A nanobody against the hydrogenase maturation protein HypC

A methionine on a helix near the C-terminus of bacterial HypC was the most distinctive residue of this site, offering a binder both a flexible, nonpolar side chain and a backbone open to hydrogen bonding. Beside the helix lay a patch of strands and loops. A script made replacements in a nanobody directed at this surface, each time starting from the best design so far, the current lead. All structures were modelled, and every statement about binding is a prediction from those models rather than a measurement.

The target sequence was: MCLAIPAKVVTIDRSMAKVDMMGNERVVSIDLVPEVTIGEYVLVHAGFAIGIIDAESAKETEELLLEVAMAYEEE

The starting nanobody was: QVQLVESGGGLVQAGGTLKLSCAASGSTDSINRMAWYRQAPGKQRELVASITNYGKIKYADSVKGRFTISKDNAENTLYLRMNSLKPEDTAVYYCKAVALEGFGLASYWGQGTQVTVSS

In silico complex, binder last:
């Protein structure tokens, strides 16, 4: 499964953005979504923003990912 | 990486109280959720209680009203206060953490602490 985690764009510097990802700061490339603006949400995979999503979808996706991670006993 | 160490288990008579601790170390700022699980002999591991980094708590129906999950963020320690213990609460209790590492979610488990409730 290709896992993409939602994050909120906090600052943008050229082709890179600082994002708030599940309460943690990360730096991602926005080369694939150069139209993104501060305050919008992106889906992040492997250090790249790969899509822009609305805030409601971002919250639902985050909760789903965490619920799955909490439910699985994969060790 | 996160390391989890449980403590506080033991033998207790029915009706008694125990408080379990799970000390987290390592990259603890990245922890998003923590939980207690238990596994009784011959049974599957089951969720007992969970707490999110924003304070949302869930309990299994079988422990609701008797167990209390809490977290001390300054000490990075998860607690489970178990009141009114029953023999059916006998199990190995495991601490679990889900953390953001890099751009993905990782799960960590402690090695567990035995709780035995005698009648």
């Amino acid at each position: 499964m290709c896992l993409a985690i939602p994050a909120k764009v906090v600052t943008i510097d050229r082709s890179m953005a600082k994002v708030d990802m599940m309460g943690n700061e990360r730096v991602v490339s926005i080369d694939l979504v150069p139209e993104v603006t501060i305050g919008e949400y992106v889906l992040v995979h492997a250090g790249f923003a790969i899509g822009i999503i609305d805030a409601e979808s971002a919250k639902e996706t985050e909760e789903l990912l965490l619920e799955v991670a909490m439910a699985y006993e994969e060790e | 990486q996160v390391q989890l160490v449980e403590s506080g288990g033991g033998l207790v008579q029915a009706g008694g109280t125990l408080k379990l601790s799970c000390a987290a170390s390592g990259s603890t700022d990245s922890i998003n959720r923590m939980a207690w699980y238990r596994q009784a002999p011959g049974k599957q591991r089951e969720l007992v209680a969970s707490i999110t980094n924003y304070g949302k708590i869930k309990y299994a129906d079988s422990v609701k009203g008797r167990f209390t999950i809490s977290k001390d963020n300054a000490e990075n320690t998860l607690y489970l206060r178990m009141n009114s213990l029953k023999p059916e609460d006998t199990a190995v209790y495991y601490c679990k953490a889900v953390a953001l590492e890099g751009f993905g979610l990782a799960s960590y488990w402690g090695q567990g602490t035995q709780v035995t409730v005698s009648s």

Residues are numbered sequentially along each chain, not by an antibody scheme, and belong to the nanobody unless assigned to the target. At the start, Tyr37 and Lys96 hydrogen-bonded to the backbone at target Met70, while Leu100 and Phe103 of the CDR3 loop covered the neighbouring strands.

The first step combined Arg33→Ser and Ala35→Ser in CDR1, and predicted binding was essentially unchanged. Arg33 had rested against target Leu66 and Met70, whereas serine reached only Met70, and position 35 lost its faint contact with that residue. Elsewhere, Lys56 formed a salt bridge to target Glu67 and Ser50 met target Met70, perhaps offsetting the losses. The starting design remained the lead.

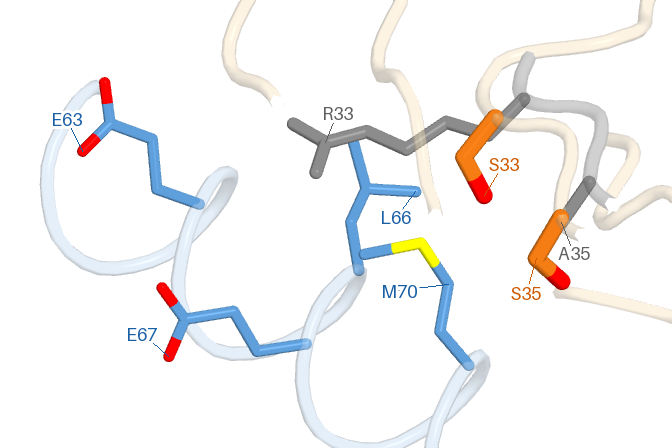
Arg33→Ser and Ala35→Ser near target Leu66, Glu67 and Met70, with old side chains in gray, new ones in orange and target residues in blue. Only one of the repeated predictions is pictured each time, with dashes for its possible hydrogen bonds; only those that persist from model to model count as bonds in the text.

Phe103→Arg, in CDR3, was predicted to destabilize the complex severely. The phenyl ring had lain among target Met21, Arg26, Val28, Val44 and Gly47, and the variant could not be placed with confidence. A positive charge probably suited neither this largely nonpolar pocket nor the arginine already lining it.

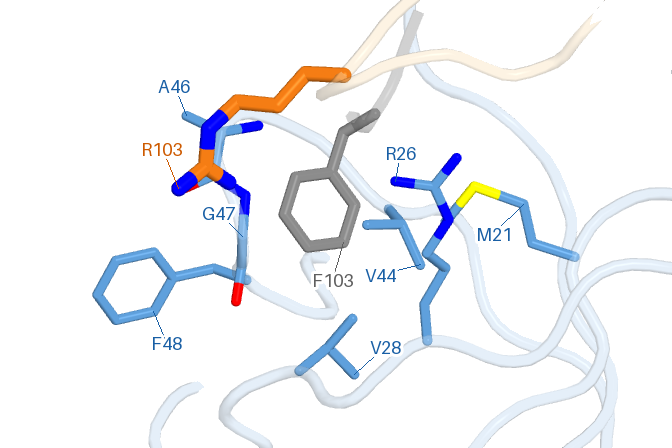
Phe103→Arg among target Met21, Arg26, Val28, Val44 and Gly47.

With Leu105→Met, also in CDR3, the modelled interface deteriorated sharply. Leucine had fitted against target Met22, Leu65, Leu66 and Ala69, bridging a loop and the helix. No reliable pose emerged for methionine. Since both residues are hydrophobic, the particular shape of leucine may have mattered.

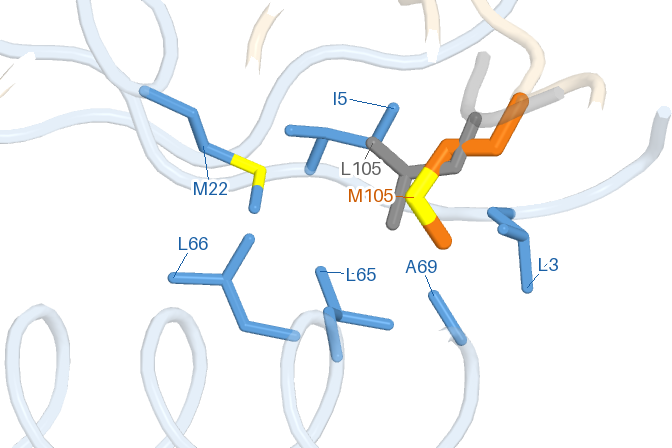
Leu105→Met beside target Met22, Leu65, Leu66 and Ala69.

Lys96→Ile, at the base of CDR3, left predicted binding about where it was. The lysine had donated hydrogen bonds to the backbone of target Ala69, Met70 and Tyr72, and isoleucine made no lasting contact. Such bonds may contribute little on balance, because a charged group must shed water to form them. The replacement was not kept.

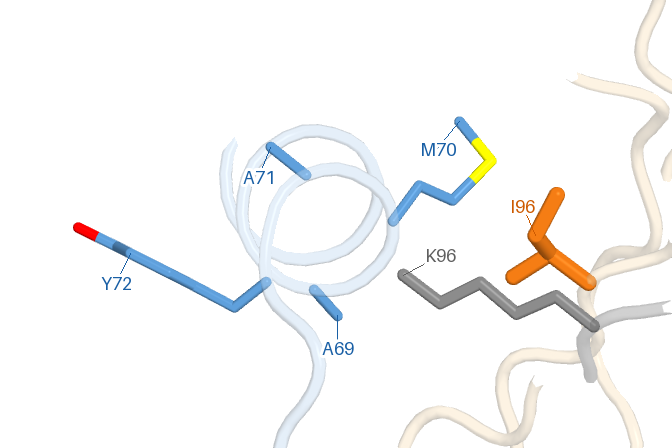
Lys96→Ile next to target Ala69, Met70, Ala71 and Tyr72.

Gly104→Asp in CDR3 made no appreciable difference to expected affinity. Glycine and aspartate alike only grazed target Ile5, suggesting that this position had room for a charged side chain but little to offer it. Glycine stayed.

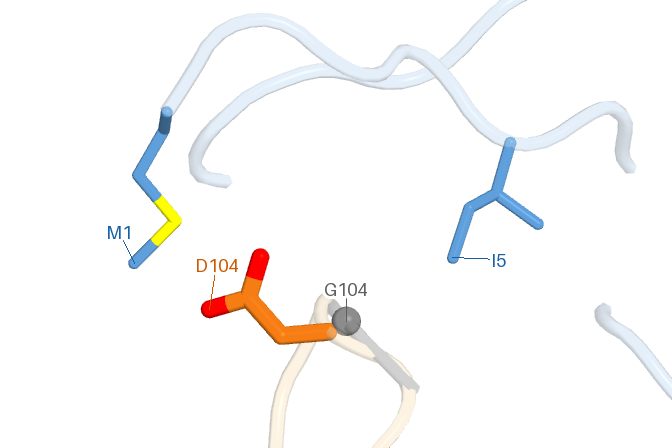
Gly104→Asp near target Met1 and Ile5.

The next step paired Lys58→Glu in CDR2 with Phe103→Tyr and was predicted to impair binding. Lys58 had formed a salt bridge with target Glu67, and Phe103 had filled the nonpolar pocket. Glutamate could have repelled its former partner, or the tyrosine hydroxyl could have been awkward to bury. With simultaneous changes and an uncertain pose, the cause could not be assigned.

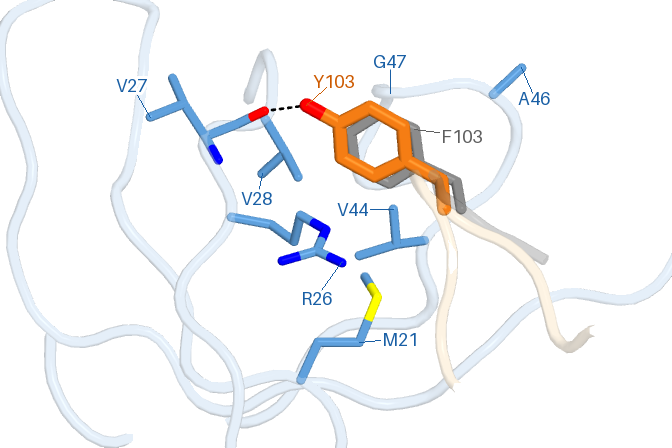
Phe103→Tyr among target Met21, Arg26, Val28 and Val44.

After Lys58→Asn alone, the modelled interface held steady. The short, neutral amide gave up the salt bridge to target Glu67 and found no other regular partner. That ion pair therefore seemed dispensable, as solvent-exposed ones often are.

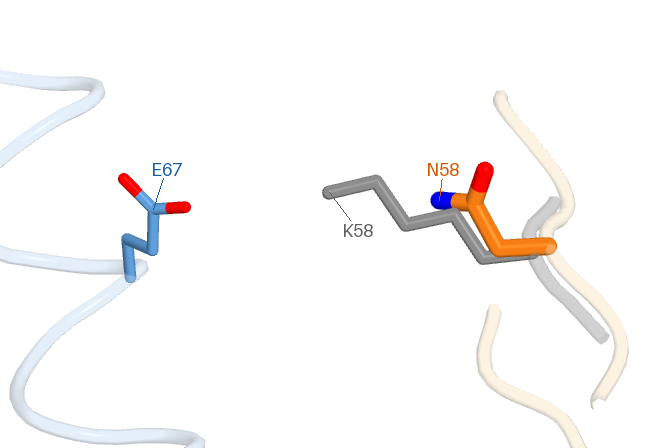
Lys58→Asn opposite target Glu67.

Ser30→Ala in CDR1, together with Lys58→Arg, also left predicted binding much the same. Alanine brushed target Asn24 just as serine had, and arginine preserved the salt bridge to target Glu67. Similar chemistry gave similar contacts, and the starting design was still the lead.

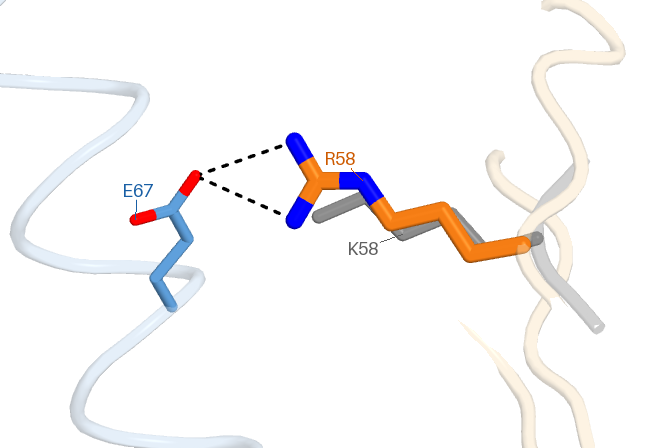
Lys58→Arg opposite target Glu67.

Asn32→Ser in CDR1 was expected to reduce affinity. Asparagine had leaned on target Leu66, and the serine variant yielded no trustworthy pose. The amide may have supplied a reach and fit that the smaller hydroxyl side chain could not match.

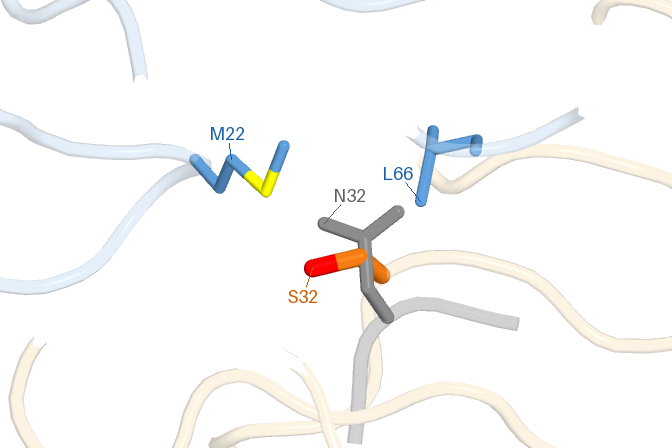
Asn32→Ser near target Met22 and Leu66.

For Leu100→Ile in CDR3, predicted binding was greatly reduced. Leucine had nestled against target Met21, Asn24 and Arg26, but the position of the variant was left in doubt. Isoleucine has the same volume and branches closer to the backbone, which could have spoiled either the packing or the conformation of the loop.

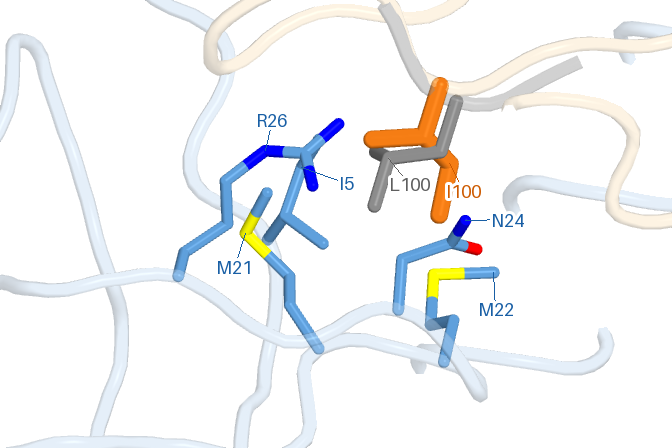
Leu100→Ile beside target Met21, Asn24 and Arg26.

When Arg33→Val was combined with Ser107→Ile in CDR3, the modelled interface improved. Valine kept the contacts with target Leu66 and Met70 without bringing a charge to them. Ser107 had scarcely reached target Ala69, whereas isoleucine lay against both Ala69 and Tyr72 of the target. Neighbours adjusted, with Asn32 moving from target Leu66 to target Met22 and Val98 and Leu105 losing some helix contact. Either replacement could have been responsible, and both were carried forward in the new lead.

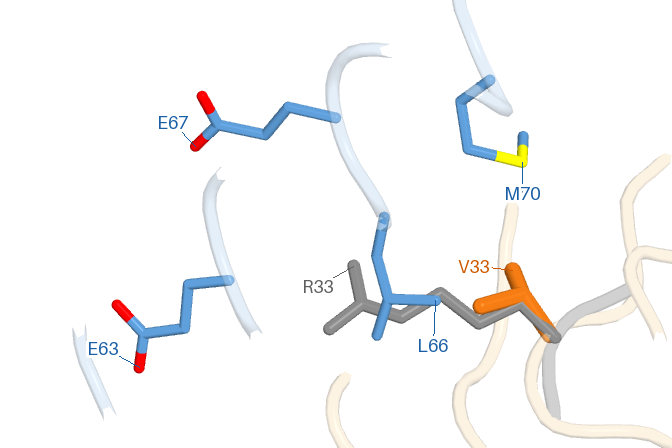
Arg33→Val near target Leu66, Glu67 and Met70.

On this background, Leu105→Ile was predicted to impair binding heavily. Leucine had been touching target Met22 and Leu65, and the isomer gave no dependable model of the complex. As with methionine, hydrophobic character alone appeared insufficient here.

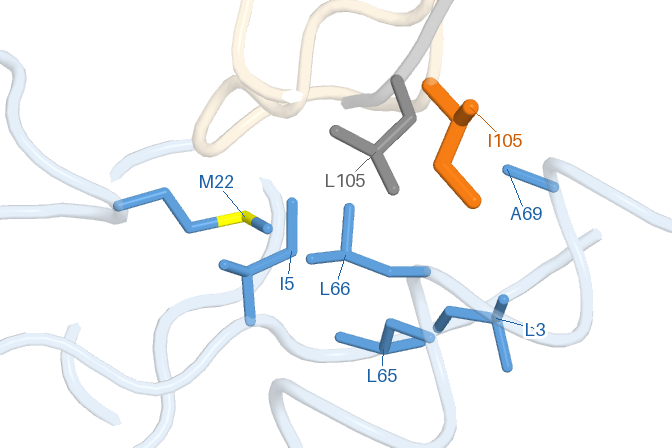
Leu105→Ile, laid onto the earlier design's pose, beside target Met22, Leu65 and Leu66.

Glu101→Leu in CDR3 brought a steep fall in expected affinity. The glutamate had made only glancing contact with target Arg26, and the variant had no well-defined pose. So slight a contact did not explain the result, although longer-range attraction to the arginine or an effect on loop shape was possible.

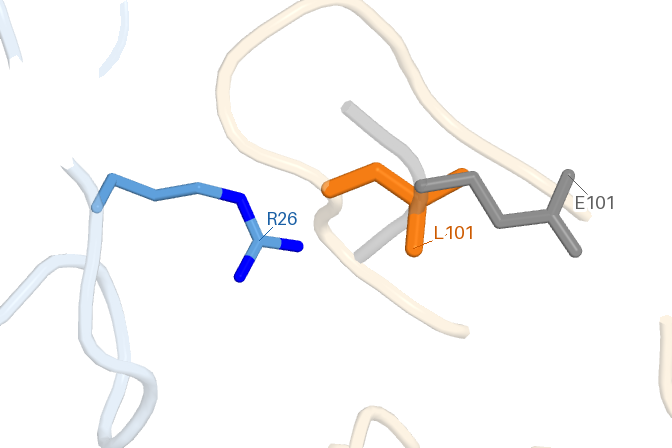
Glu101→Leu, laid onto the earlier design's pose, near target Arg26.

Gly104→Asp was then tried in the current lead, and predicted binding again hardly moved. Aspartate skimmed target Leu3 as well as Ile5, and Lys96 came against target Met70. The position still looked peripheral, and glycine was retained.

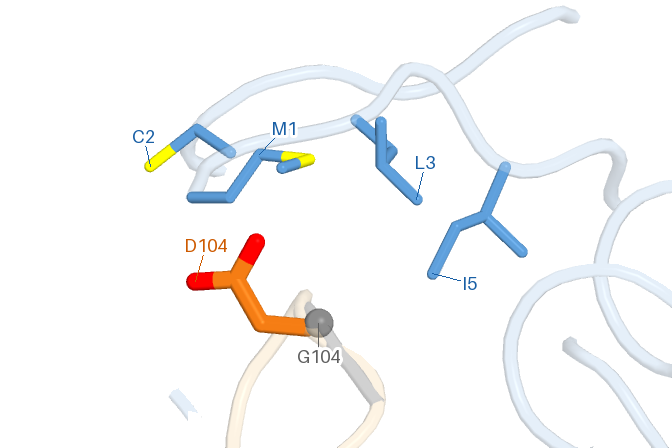
Gly104→Asp near target Met1, Cys2, Leu3 and Ile5.

Val98→Glu in CDR3 was predicted to destabilize the complex markedly. Valine had sat on target Ala69, while the glutamate variant could not be positioned reliably. A carboxylate facing this nonpolar side of the helix would probably lose its water without gaining a partner.

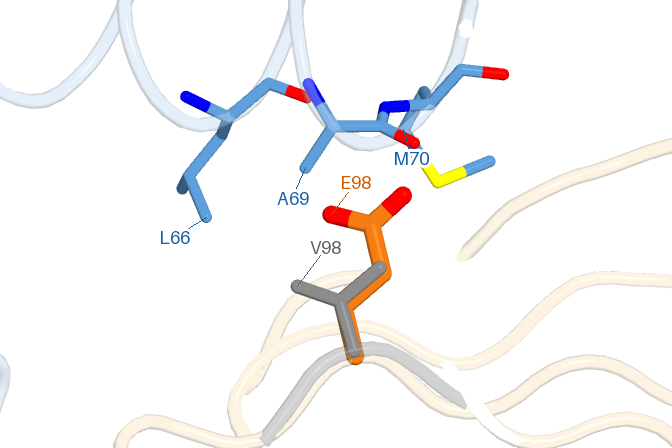
Val98→Glu, laid onto the earlier design's pose, facing target Leu66, Ala69 and Met70.

Following Asn32→Tyr, the modelled interface deteriorated. Asparagine had touched target Met22 and hydrogen-bonded to its backbone. Tyrosine spread across target Met22, Glu62 and Leu66 and bonded to Glu62, but the backbone bond disappeared and Leu105 parted from target Leu65. Taken with the serine result, this suggested that the size and amide of asparagine mattered more than the extent of contact.

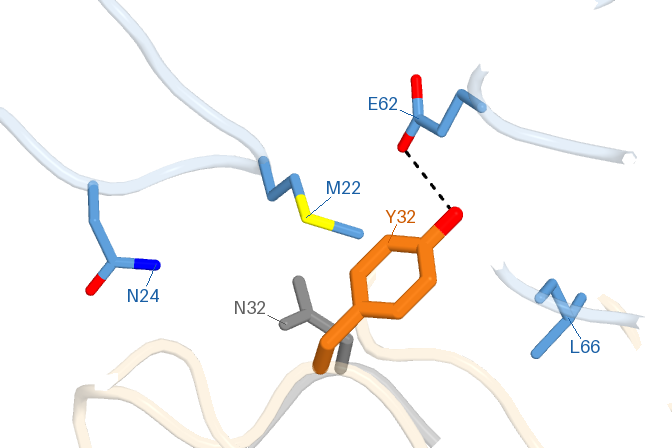
Asn32→Tyr among target Met22, Asn24, Glu62 and Leu66.

Asp29→Thr in CDR1 and Leu105→Arg were together expected to reduce affinity drastically. The backbone of Asp29 had bonded to target Asn24, and Leu105 had lain on target Met22 and Leu65. No convincing pose remained. Arginine in that hydrophobic site was the likelier cause, given the earlier results at position 105, but the threonine was not tested separately.

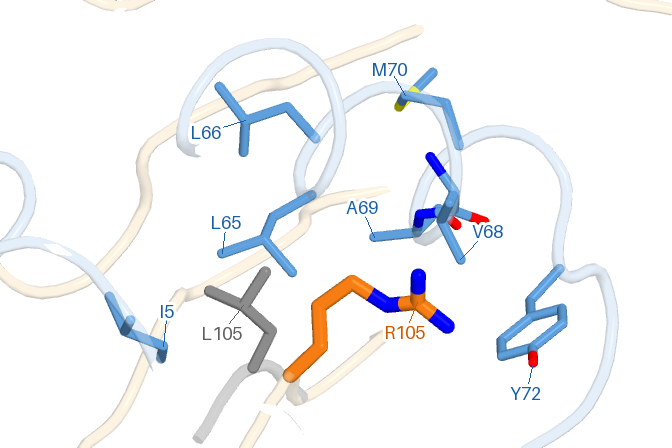
Leu105→Arg, laid onto the earlier design's pose, near target Leu65, Leu66 and Ala69.

With Ser30→Asn and the CDR2 replacement Ser50→Ala, predicted binding dropped a long way. Asn30 turned a marginal contact with target Asn24 into a hydrogen bond, and position 50 stayed at the fringe of target Met70. Meanwhile Leu105 lost target Leu65, and Ile107 lost target Ala69. The new bond may have come at the expense of helix packing, though these shifts hardly accounted for so large an effect and neither replacement was isolated.

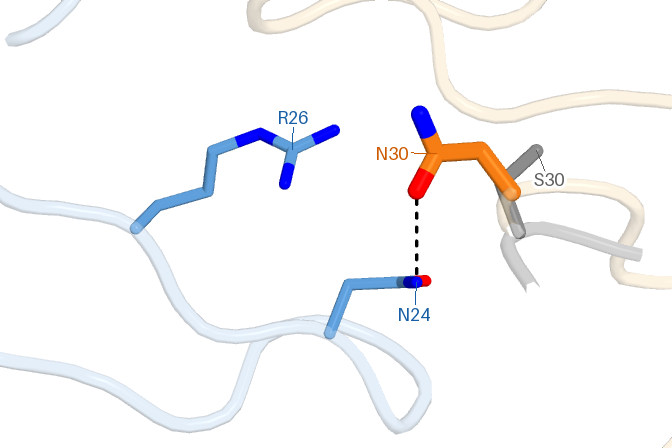
Ser30→Asn beside target Asn24 and Arg26.

Val33→Gly was predicted to improve binding, and it entered the lead. Valine had pressed on target Leu66 and Met70, which glycine hardly reached. Asn32 and Thr52 now settled onto target Leu66, Tyr37 exchanged side-chain contact with target Met70 for target Glu73, and Ile107 left target Ala69. Removing the side chain may have let its neighbours approach the helix. Size alone was probably not the whole explanation, since serine here, alongside Ala35→Ser in the starting design, had brought no gain.

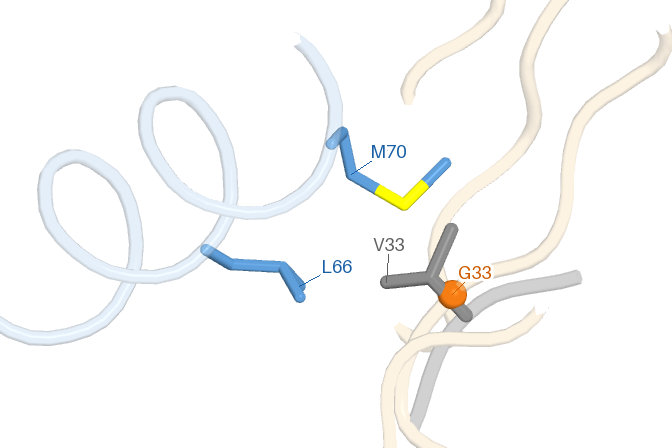
Val33→Gly opposite target Leu66 and Met70.

This design was the best overall. It differed from the start only by Arg33→Gly and Ser107→Ile, yet its predicted binding was far better and its interface was modelled with confidence.

The final sequence was: QVQLVESGGGLVQAGGTLKLSCAASGSTDSINGMAWYRQAPGKQRELVASITNYGKIKYADSVKGRFTISKDNAENTLYLRMNSLKPEDTAVYYCKAVALEGFGLAIYWGQGTQVTVSS

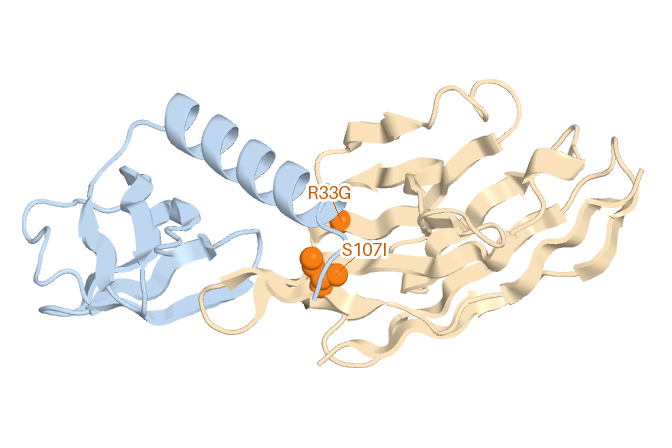
The whole final complex, with the target in pale blue, the nanobody in pale orange and the positions that differ from the start as orange spheres.

For this target, the predictions favored a CDR3 with precisely shaped nonpolar side chains: Phe103 in the pocket formed by target Met21, Arg26, Val28, Val44 and Gly47, Leu100 against target Met21, Asn24 and Arg26, Leu105 on target Met22 and Leu65, and Val98 on target Leu66, Ala69 and Met70. Variants with a charge at positions 98, 103 or 105 fared poorly in the models, as did close hydrophobic relatives of either leucine. Glu101 was also best preserved, despite its slight contact.

Around the helix, the predictions favored asparagine at position 32 and glycine at 33, leaving target Leu66 to Asn32, Thr52 and Tyr54. Isoleucine at 107, against target Tyr72, belonged to the favored combination, though its own contribution was never separated. The polar contacts of Lys58 and Lys96 could each be given up with little predicted cost, and variants with new hydrogen bonds at positions 30 or 32 lost ground. Overall, the models favored keeping the nonpolar fit intact over adding polar contacts around it.